Design review of a minibinder against an Rrf2 family protein

The target is an Rrf2 family protein from Eggerthellaceae, a putative transcriptional regulator.

Target sequence: MELTRRCDYACRILRSAYRHRDRFVSVAEISEEEEIPYAFARTIQHDLVQAGYVRTVRGAHGGLQLAIDLSQVTVLDVLHALQGEVTVSACAADPQSCSKSEGCRFNQLWQVADKMLNTLFDSVTLSDMFESTSSNIPASTIEAADEAVRTSLDELLDGRAPTSCAVTCN

Its largely helical site is addressed by an 81-residue minibinder, which starts from this sequence: GPLELYMALTKEEMEEMLEYFFSKFSKKDKKRFRELIKNGKYKEAAELADKYYPGLFDNLSDEEFEEFIRANIKNWIKALQ

Structure prediction before any mutation:
């Protein structure tokens, strides 16, 4: 999995809209403020409208404005809206796509890694990320992510998988 | 002008933006878009783009949209493969 430029830019657009949340902000202003290529920002704006995160108005004083409470939106939600499933490998995302995926301990490890990433990204809201001048994440969020990782590792380390599959399960 | 805003990106940024742009297209519409630009039917190509991204190119005249395509034609052809 690679966190794409469009996801980074989407978060920056939402950050600018959050900063200016009681008015419409133009895509040109966002592009300049957040250092996003204008054409790219316009394509991402469309997807954010379709996901219900922003609304737009045309005209000289138009632009975009938040349409949703960002305390209700996780980082994972944005990733799903813009690039789909968050996964480390094809074998982890679709075990049927790898002929050796059943019982493969590397495939199982990748599935644990997928769960870790998804749990982490689902534990952090955009308002959490945008409201702090420090990078402090709430302790309850960290505890939830920590428990999910421990649970997934315990399941993996239960010793059920044979070691016949290599990292390249193709 | 408006065209300058659309053109203000690196080659790598253009590649990624176009990959993202066409990721929403059906295979049929992607092929149709390719044929339209190959045949110089830029107005029709813009209309097809509006199906997926309404208003994305509204700031450009037909001539400016044609220039945006022509100036970056290698990137567009690569993204349409």
């Amino acid at each position: 999995m690679e966190l794409t430029r469009r996801c980074d830019y989407a978060c920056r657009i939402l950050r600018s809209a959050y900063r200016h949340r009681d008015r419409f902000v133009s895509v040109a202003e966002i592009s300049e403020e957040e250092e996003i290529p204008y054409a790219f920002a316009r394509t991402i704006q469309h997807d954010l409208v379709q996901a219900g995160y922003v609304r737009t108005v045309r005209g000289a004083h138009g632009g975009l404005q938040l349409a949703i409470d960002l305390s209700q939106v996780t980082v994972l939600d944005v990733l799903h809206a813009l690039q789909g499933e968050v996964t480390v490998s094809a074998c982890a995302a679709d075990p049927q796509s790898c002929s050796k995926s059943e019982g493969c301990r590397f495939n199982q490890l990748w599935q644990v890694a997928d769960k870790m990433l998804n749990t982490l990204f689902d534990s952090v809201t955009l308002s959490d990320m945008f409201e702090s001048t420090s990078s402090n994440i709430p302790a309850s969020t960290i505890e939830a992510a920590d428990e999910a990782v421990r649970t997934s590792l315990d399941e993996l380390l239960d010793g059920r998988a044979p070691t016949s599959c290599a990292v390249t399960c193709n | 002008g408006p065209l300058e805003l659309y053109m203000a990106l690196t080659k790598e940024e253009m590649e990624e933006m176009l990959e993202y742009f066409f990721s929403k297209f059906s295979k049929k519409d992607k092929k149709r878009f390719r044929e339209l630009i190959k045949n110089g039917k830029y107005k029709e190509a813009a209309e097809l783009a509006d199906k997926y991204y309404p208003g994305l190119f509204d700031n450009l005249s037909d001539e400016e949209f044609e220039e945006f395509i022509r100036a970056n034609i290698k990137n567009w052809i690569k993204a349409l493969q």

The site centres on target Pro37, in a loop, and the following helix, which presents Tyr38, Ala39, Phe40, Arg42, Thr43, Ile44, His46 and Asp47. Target Arg5 and Arg6 add positive charge beside it. All structures and binding effects described here are computed predictions, not experimental results. Each step makes one mutation in the running best and is judged against it.

The first step changes binder Asn59 to Asp, in a loop where the asparagine hydrogen-bonds to target Tyr38. The modelled interface improves, and Asp59 is carried forward. The aspartate keeps that hydrogen bond and also lies against target Arg42, forming a salt bridge. Elsewhere, binder Tyr6 gains contact with target Ala39, binder Tyr20 trades target Phe40 for Leu82, and binder Leu56 loses target Thr43. Closer engagement of Arg42 is a likely source of the gain.

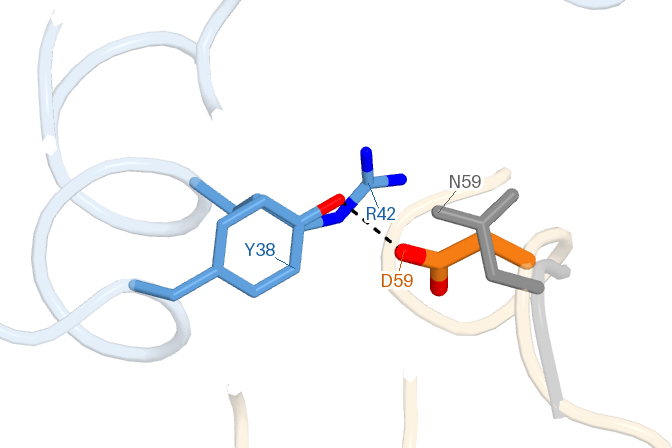
Binder Asn59 to Asp, with the old side chain in gray, the new one in orange, and target Tyr38 and Arg42 in blue. Dashes in these pictures mark polar contacts in a single prediction; only those that persist from model to model count as bonds in the text.

Next comes Tyr6 to Met, in the binder's first helix. In the running best, the tyrosine rests on target Tyr38 and Ala39 and hydrogen-bonds to Arg42. The modelled interface deteriorates sharply, and the mutation is dropped. The variant has no reliable placement on the target, so its contacts cannot be read. Methionine is hydrophobic but lacks the ring and hydroxyl, either of which may be needed.

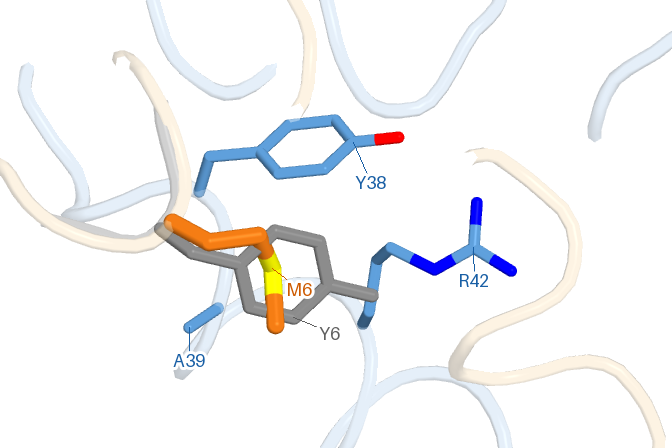
Binder Tyr6 to Met beside target Tyr38, Ala39 and Arg42.

Binder Asp59 to Pro replaces the loop residue that hydrogen-bonds to target Tyr38 and pairs with Arg42. The modelled interface is about the same, and Asp59 stays. Proline makes neither polar interaction but still touches Arg42, while binder Tyr20 loses target Ile44 and Leu82. The salt bridge therefore seems dispensable. What aspartate and proline share, and asparagine lacked, is packing against the arginine.

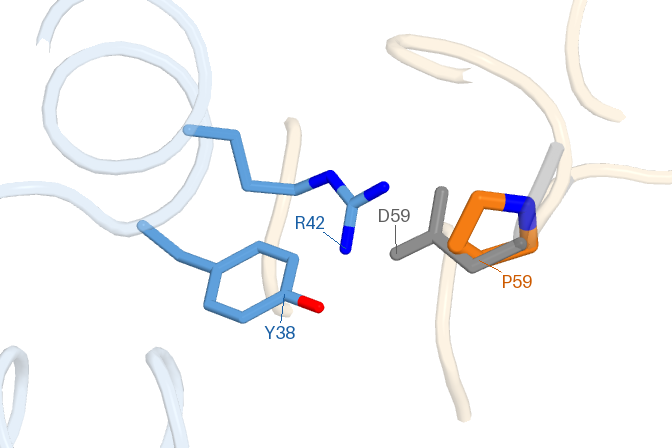
Binder Asp59 to Pro with target Tyr38 and Arg42.

Binder Tyr6 to Thr puts a short hydroxyl-bearing side chain where the tyrosine meets target Tyr38, Ala39 and Arg42. This brings a large deterioration in the modelled interface, so Tyr6 remains. No bound arrangement is predicted with confidence. Threonine's hydroxyl sits close to the backbone and probably cannot stand in for one held at the far end of a ring.

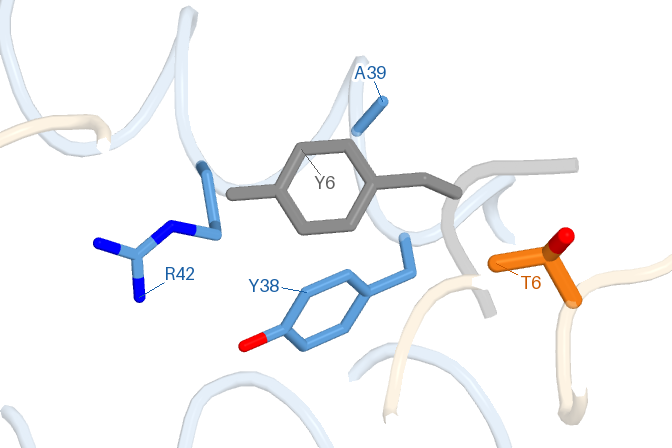
Binder Tyr6 to Thr, laid onto the earlier design's pose, with target Tyr38, Ala39 and Arg42.

In the binder's second helix, Tyr20 to Asn alters a residue that contacts target Arg6, Thr43, Ile44, Asp47 and Leu82, with a hydrogen bond to Asp47. The modelled interface deteriorates severely, and the tyrosine is kept. The variant's position on the target is uncertain. Asparagine can form hydrogen bonds, but it is probably too small and polar to cover this broad patch.

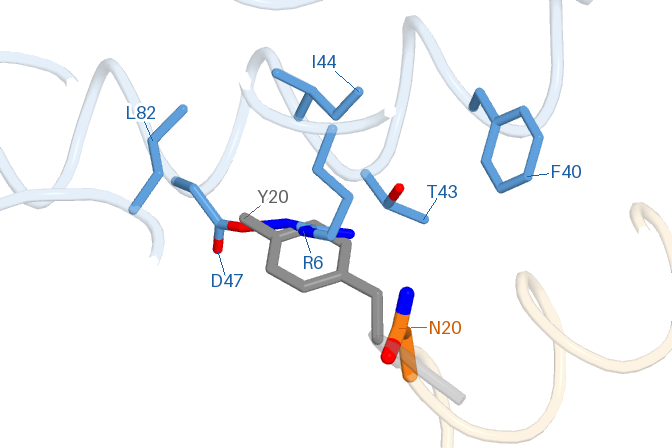
Binder Tyr20 to Asn among target Arg6, Phe40, Thr43, Ile44, Asp47 and Leu82.

Binder Tyr6 to Val offers a compact nonpolar group in place of the ring that lies on target Tyr38 and Ala39 and reaches Arg42. The running best is unchanged, because the modelled interface deteriorates greatly. No dependable complex emerges. Valine presumably lacks the reach to replace the tyrosine's contacts, and its branching near the backbone is also a modest liability in a helix.

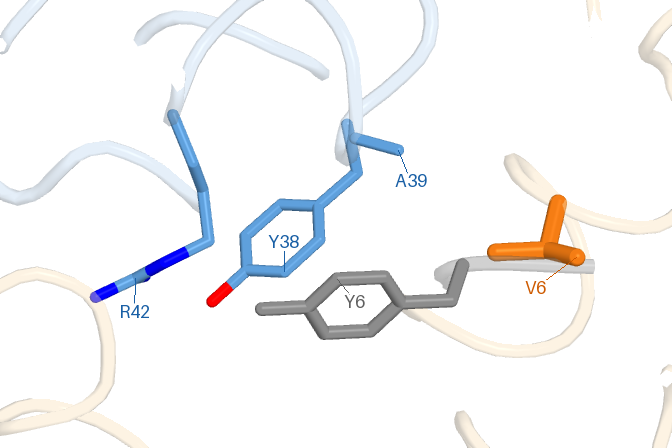
Binder Tyr6 to Val near target Tyr38, Ala39 and Arg42.

Binder Glu16 to Arg reverses a charge in the second helix. The glutamate forms a salt bridge with target Arg5, hydrogen-bonds to its backbone, and sits against both Arg5 and Phe40. The modelled interface deteriorates steeply, and Glu16 is retained. The binder can no longer be placed with confidence. A likely cause is that attraction turns into repulsion beside target Arg5 and Arg6.

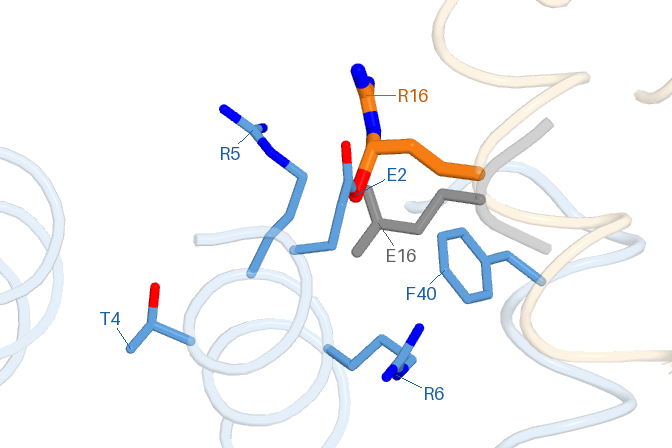
Binder Glu16 to Arg with target Glu2, Thr4, Arg5, Arg6 and Phe40.

The following step takes binder Leu56 to Asp. This loop leucine leans on target Arg42 and hydrogen-bonds to it through its own backbone. A major deterioration of the modelled interface follows, and the mutation is set aside. The prediction gives no trustworthy binding geometry. Although an acid might be expected to suit an arginine, this position appears to need nonpolar packing, perhaps also to hold the loop in shape.

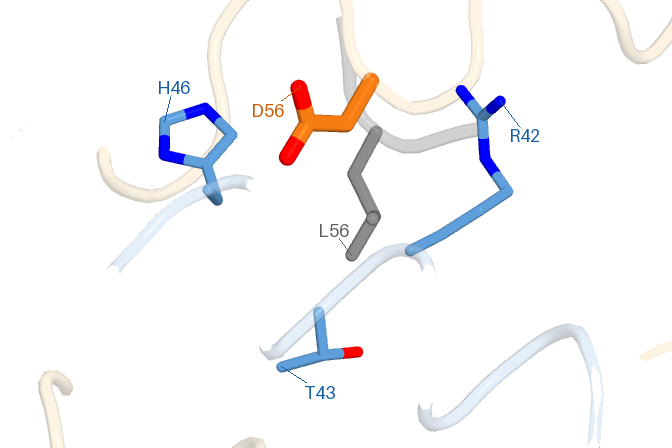
Binder Leu56 to Asp, laid onto the earlier design's pose, with target Arg42, Thr43 and His46.

In the same loop, binder Asp58 to Pro replaces a residue that forms a salt bridge with the target's Arg58. The modelled interface deteriorates heavily, so Asp58 stays. How the variant would sit on the target is unresolved. The lost charge pair may matter, or proline's restricted backbone may distort the loop that meets target Arg42. This mutation cannot separate the two explanations.

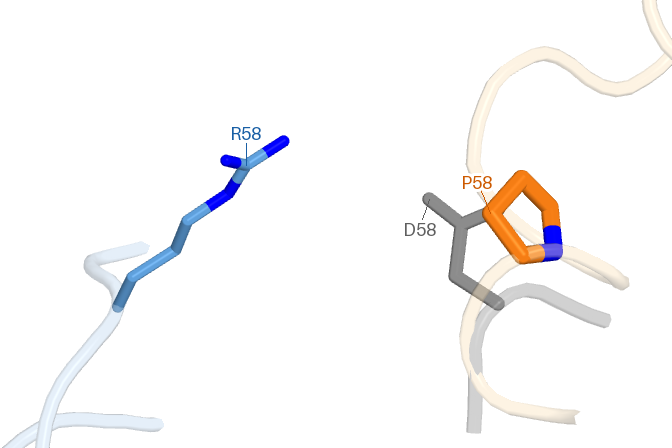
Binder Asp58 to Pro beside target Arg58.

Binder Tyr6 to Asp places a carboxylate where the tyrosine covers target Tyr38 and Ala39 and hydrogen-bonds to Arg42. The modelled interface deteriorates by a wide margin, and the variant is discarded. It has no convincing docked position. Any attraction to the arginine seems insufficient to make up for the missing ring.

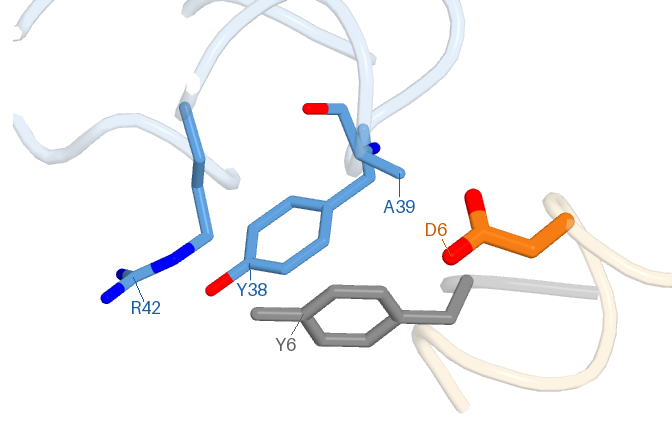
Binder Tyr6 to Asp, superimposed on the earlier design's pose, with target Tyr38, Ala39 and Arg42.

Binder Tyr6 to Glu sets a longer acid at the same contact with target Tyr38, Ala39 and Arg42. Here too the modelled interface deteriorates sharply, leaving Tyr6 in place. The complex is again too uncertain to interpret. With nonpolar, small polar and acidic replacements all faring badly, the position probably depends on tyrosine's aromatic surface, its distant hydroxyl, or both.

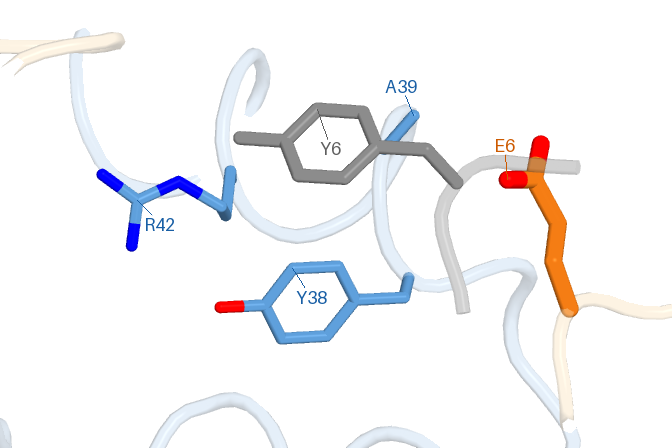
Binder Tyr6 to Glu, superimposed on the earlier design's pose, with target Tyr38, Ala39 and Arg42.

Binder Glu13 to Gln neutralises a second-helix residue that touches target Arg5 and Pro37. The modelled interface holds roughly steady, and the mutation is not carried forward. Glutamine keeps the Pro37 contact but not the one with Arg5, and binder Tyr20 shifts from target Leu82 to Phe40. The charge at position 13 appears to matter little when a side chain of similar shape takes over.

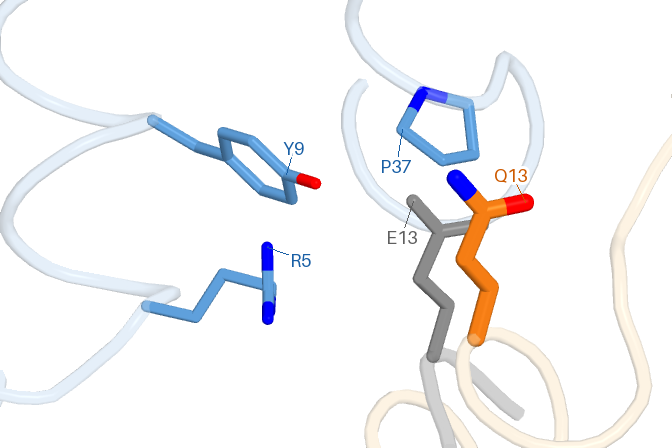
Binder Glu13 to Gln with target Arg5, Tyr9 and Pro37.

Binder Leu9 to Met changes the loop between the first two helices, where the leucine rests against target Pro37. The modelled interface improves, and Met9 joins the running best. Methionine touches the same proline, while binder Tyr20 loses its contact with target Leu82. These contacts do not explain the gain, though a flexible, unbranched side chain may fit the surface more easily.

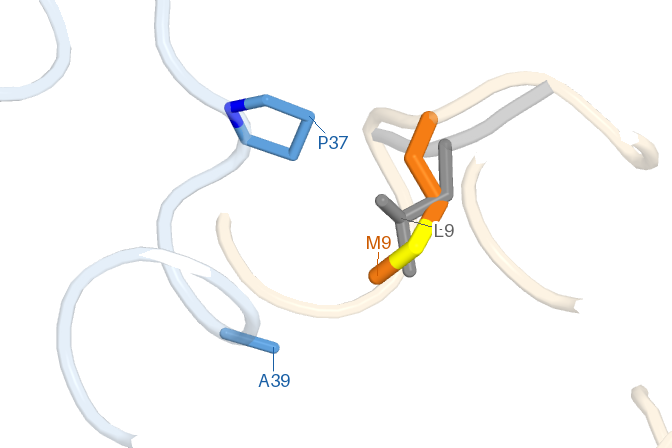
Binder Leu9 to Met beside target Pro37 and Ala39.

Binder Met17 to Trp enlarges a second-helix side chain that lies over target Ala39 and Phe40. The result is an improvement in the modelled interface, and Trp17 is adopted. Tryptophan preserves both contacts and adds hydrogen bonding to the backbone of target Ala39 and to Thr43. Binder Met9 now also reaches target Ala39, and binder Tyr20 regains target Phe40. The indole probably suits this spot because it combines a broad nonpolar face with a hydrogen-bond donor.

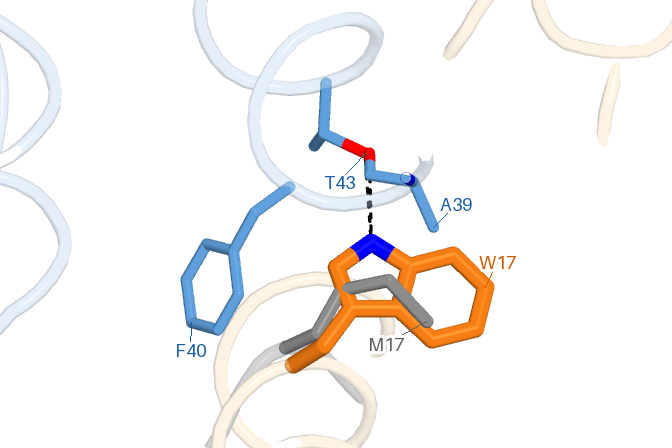
Binder Met17 to Trp with target Ala39, Phe40 and Thr43.

Binder Tyr52 to Phe removes a hydroxyl from a fourth-helix residue that only grazes target His46. Little changes in the modelled interface, and Tyr52 stays. Phenylalanine makes no consistent contact with the target, and the hydroxyl appears to contribute little.

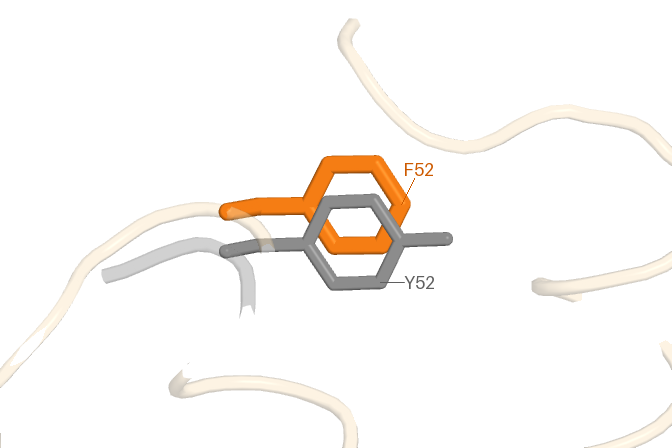
Binder Tyr52 to Phe, with no target residue close enough to be drawn.

Binder Glu12 to Tyr puts a ring on the second helix, where the glutamate just brushes target Arg5. The modelled interface is essentially unchanged, so Glu12 is kept. The tyrosine finds no lasting partner on the target, which suggests that this position is too peripheral for the added surface to help.

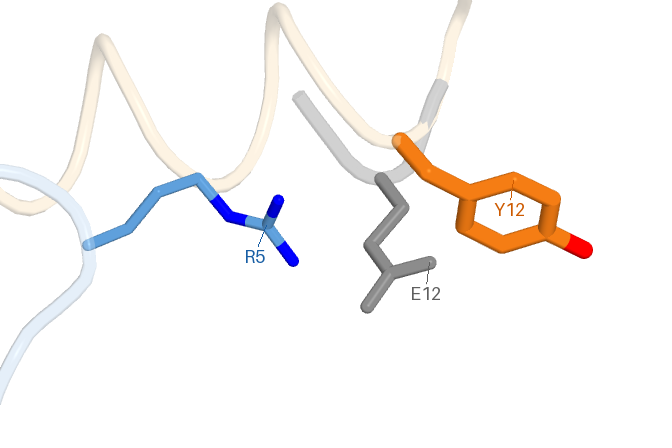
Binder Glu12 to Tyr near target Arg5.

The best design overall carries Asn59 to Asp, Leu9 to Met and Met17 to Trp. Its modelled interface is greatly improved over that of the starting design, and the complex is predicted with confidence.

Final sequence: GPLELYMAMTKEEMEEWLEYFFSKFSKKDKKRFRELIKNGKYKEAAELADKYYPGLFDDLSDEEFEEFIRANIKNWIKALQ

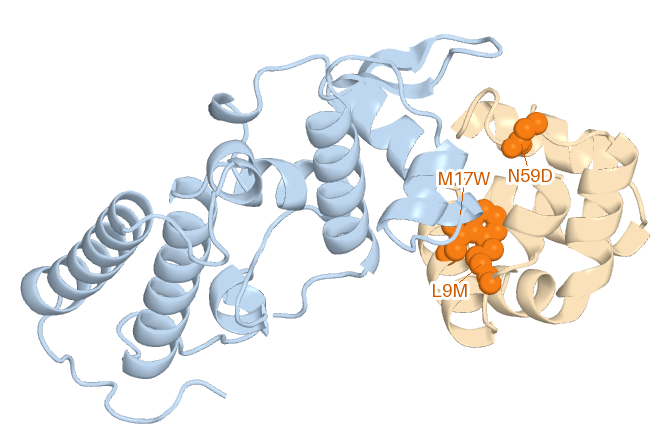
The whole final complex, with the target in pale blue, the binder in pale orange, and binder Met9, Trp17 and Asp59 as orange spheres.

For this target, the predictions favor large aromatic side chains that can also hydrogen-bond, arranged along the helix from target Tyr38 to Asp47. Binder Tyr6 covers target Tyr38 and Ala39 and bonds to Arg42. Binder Trp17 covers target Ala39 and Phe40 and bonds to Thr43, while binder Tyr20 spans target Arg6, Phe40, Thr43 and Ile44 and bonds to Asp47. Around these, the predictions favor binder Met9 against target Pro37, binder Glu16 opposite target Arg5, and a binder loop that meets target Arg42 with leucine at position 56 and aspartate or proline at 59.

They argue against smaller, nonaromatic residues at binder positions 6 and 20, a positive charge at 16, an acid at 56 and proline at 58. Binder positions 12, 13 and 52 each tolerate the one replacement tried, without predicted benefit. A nearby target arginine is not enough reason to introduce an acid, particularly where it would replace a side chain that supplies packing.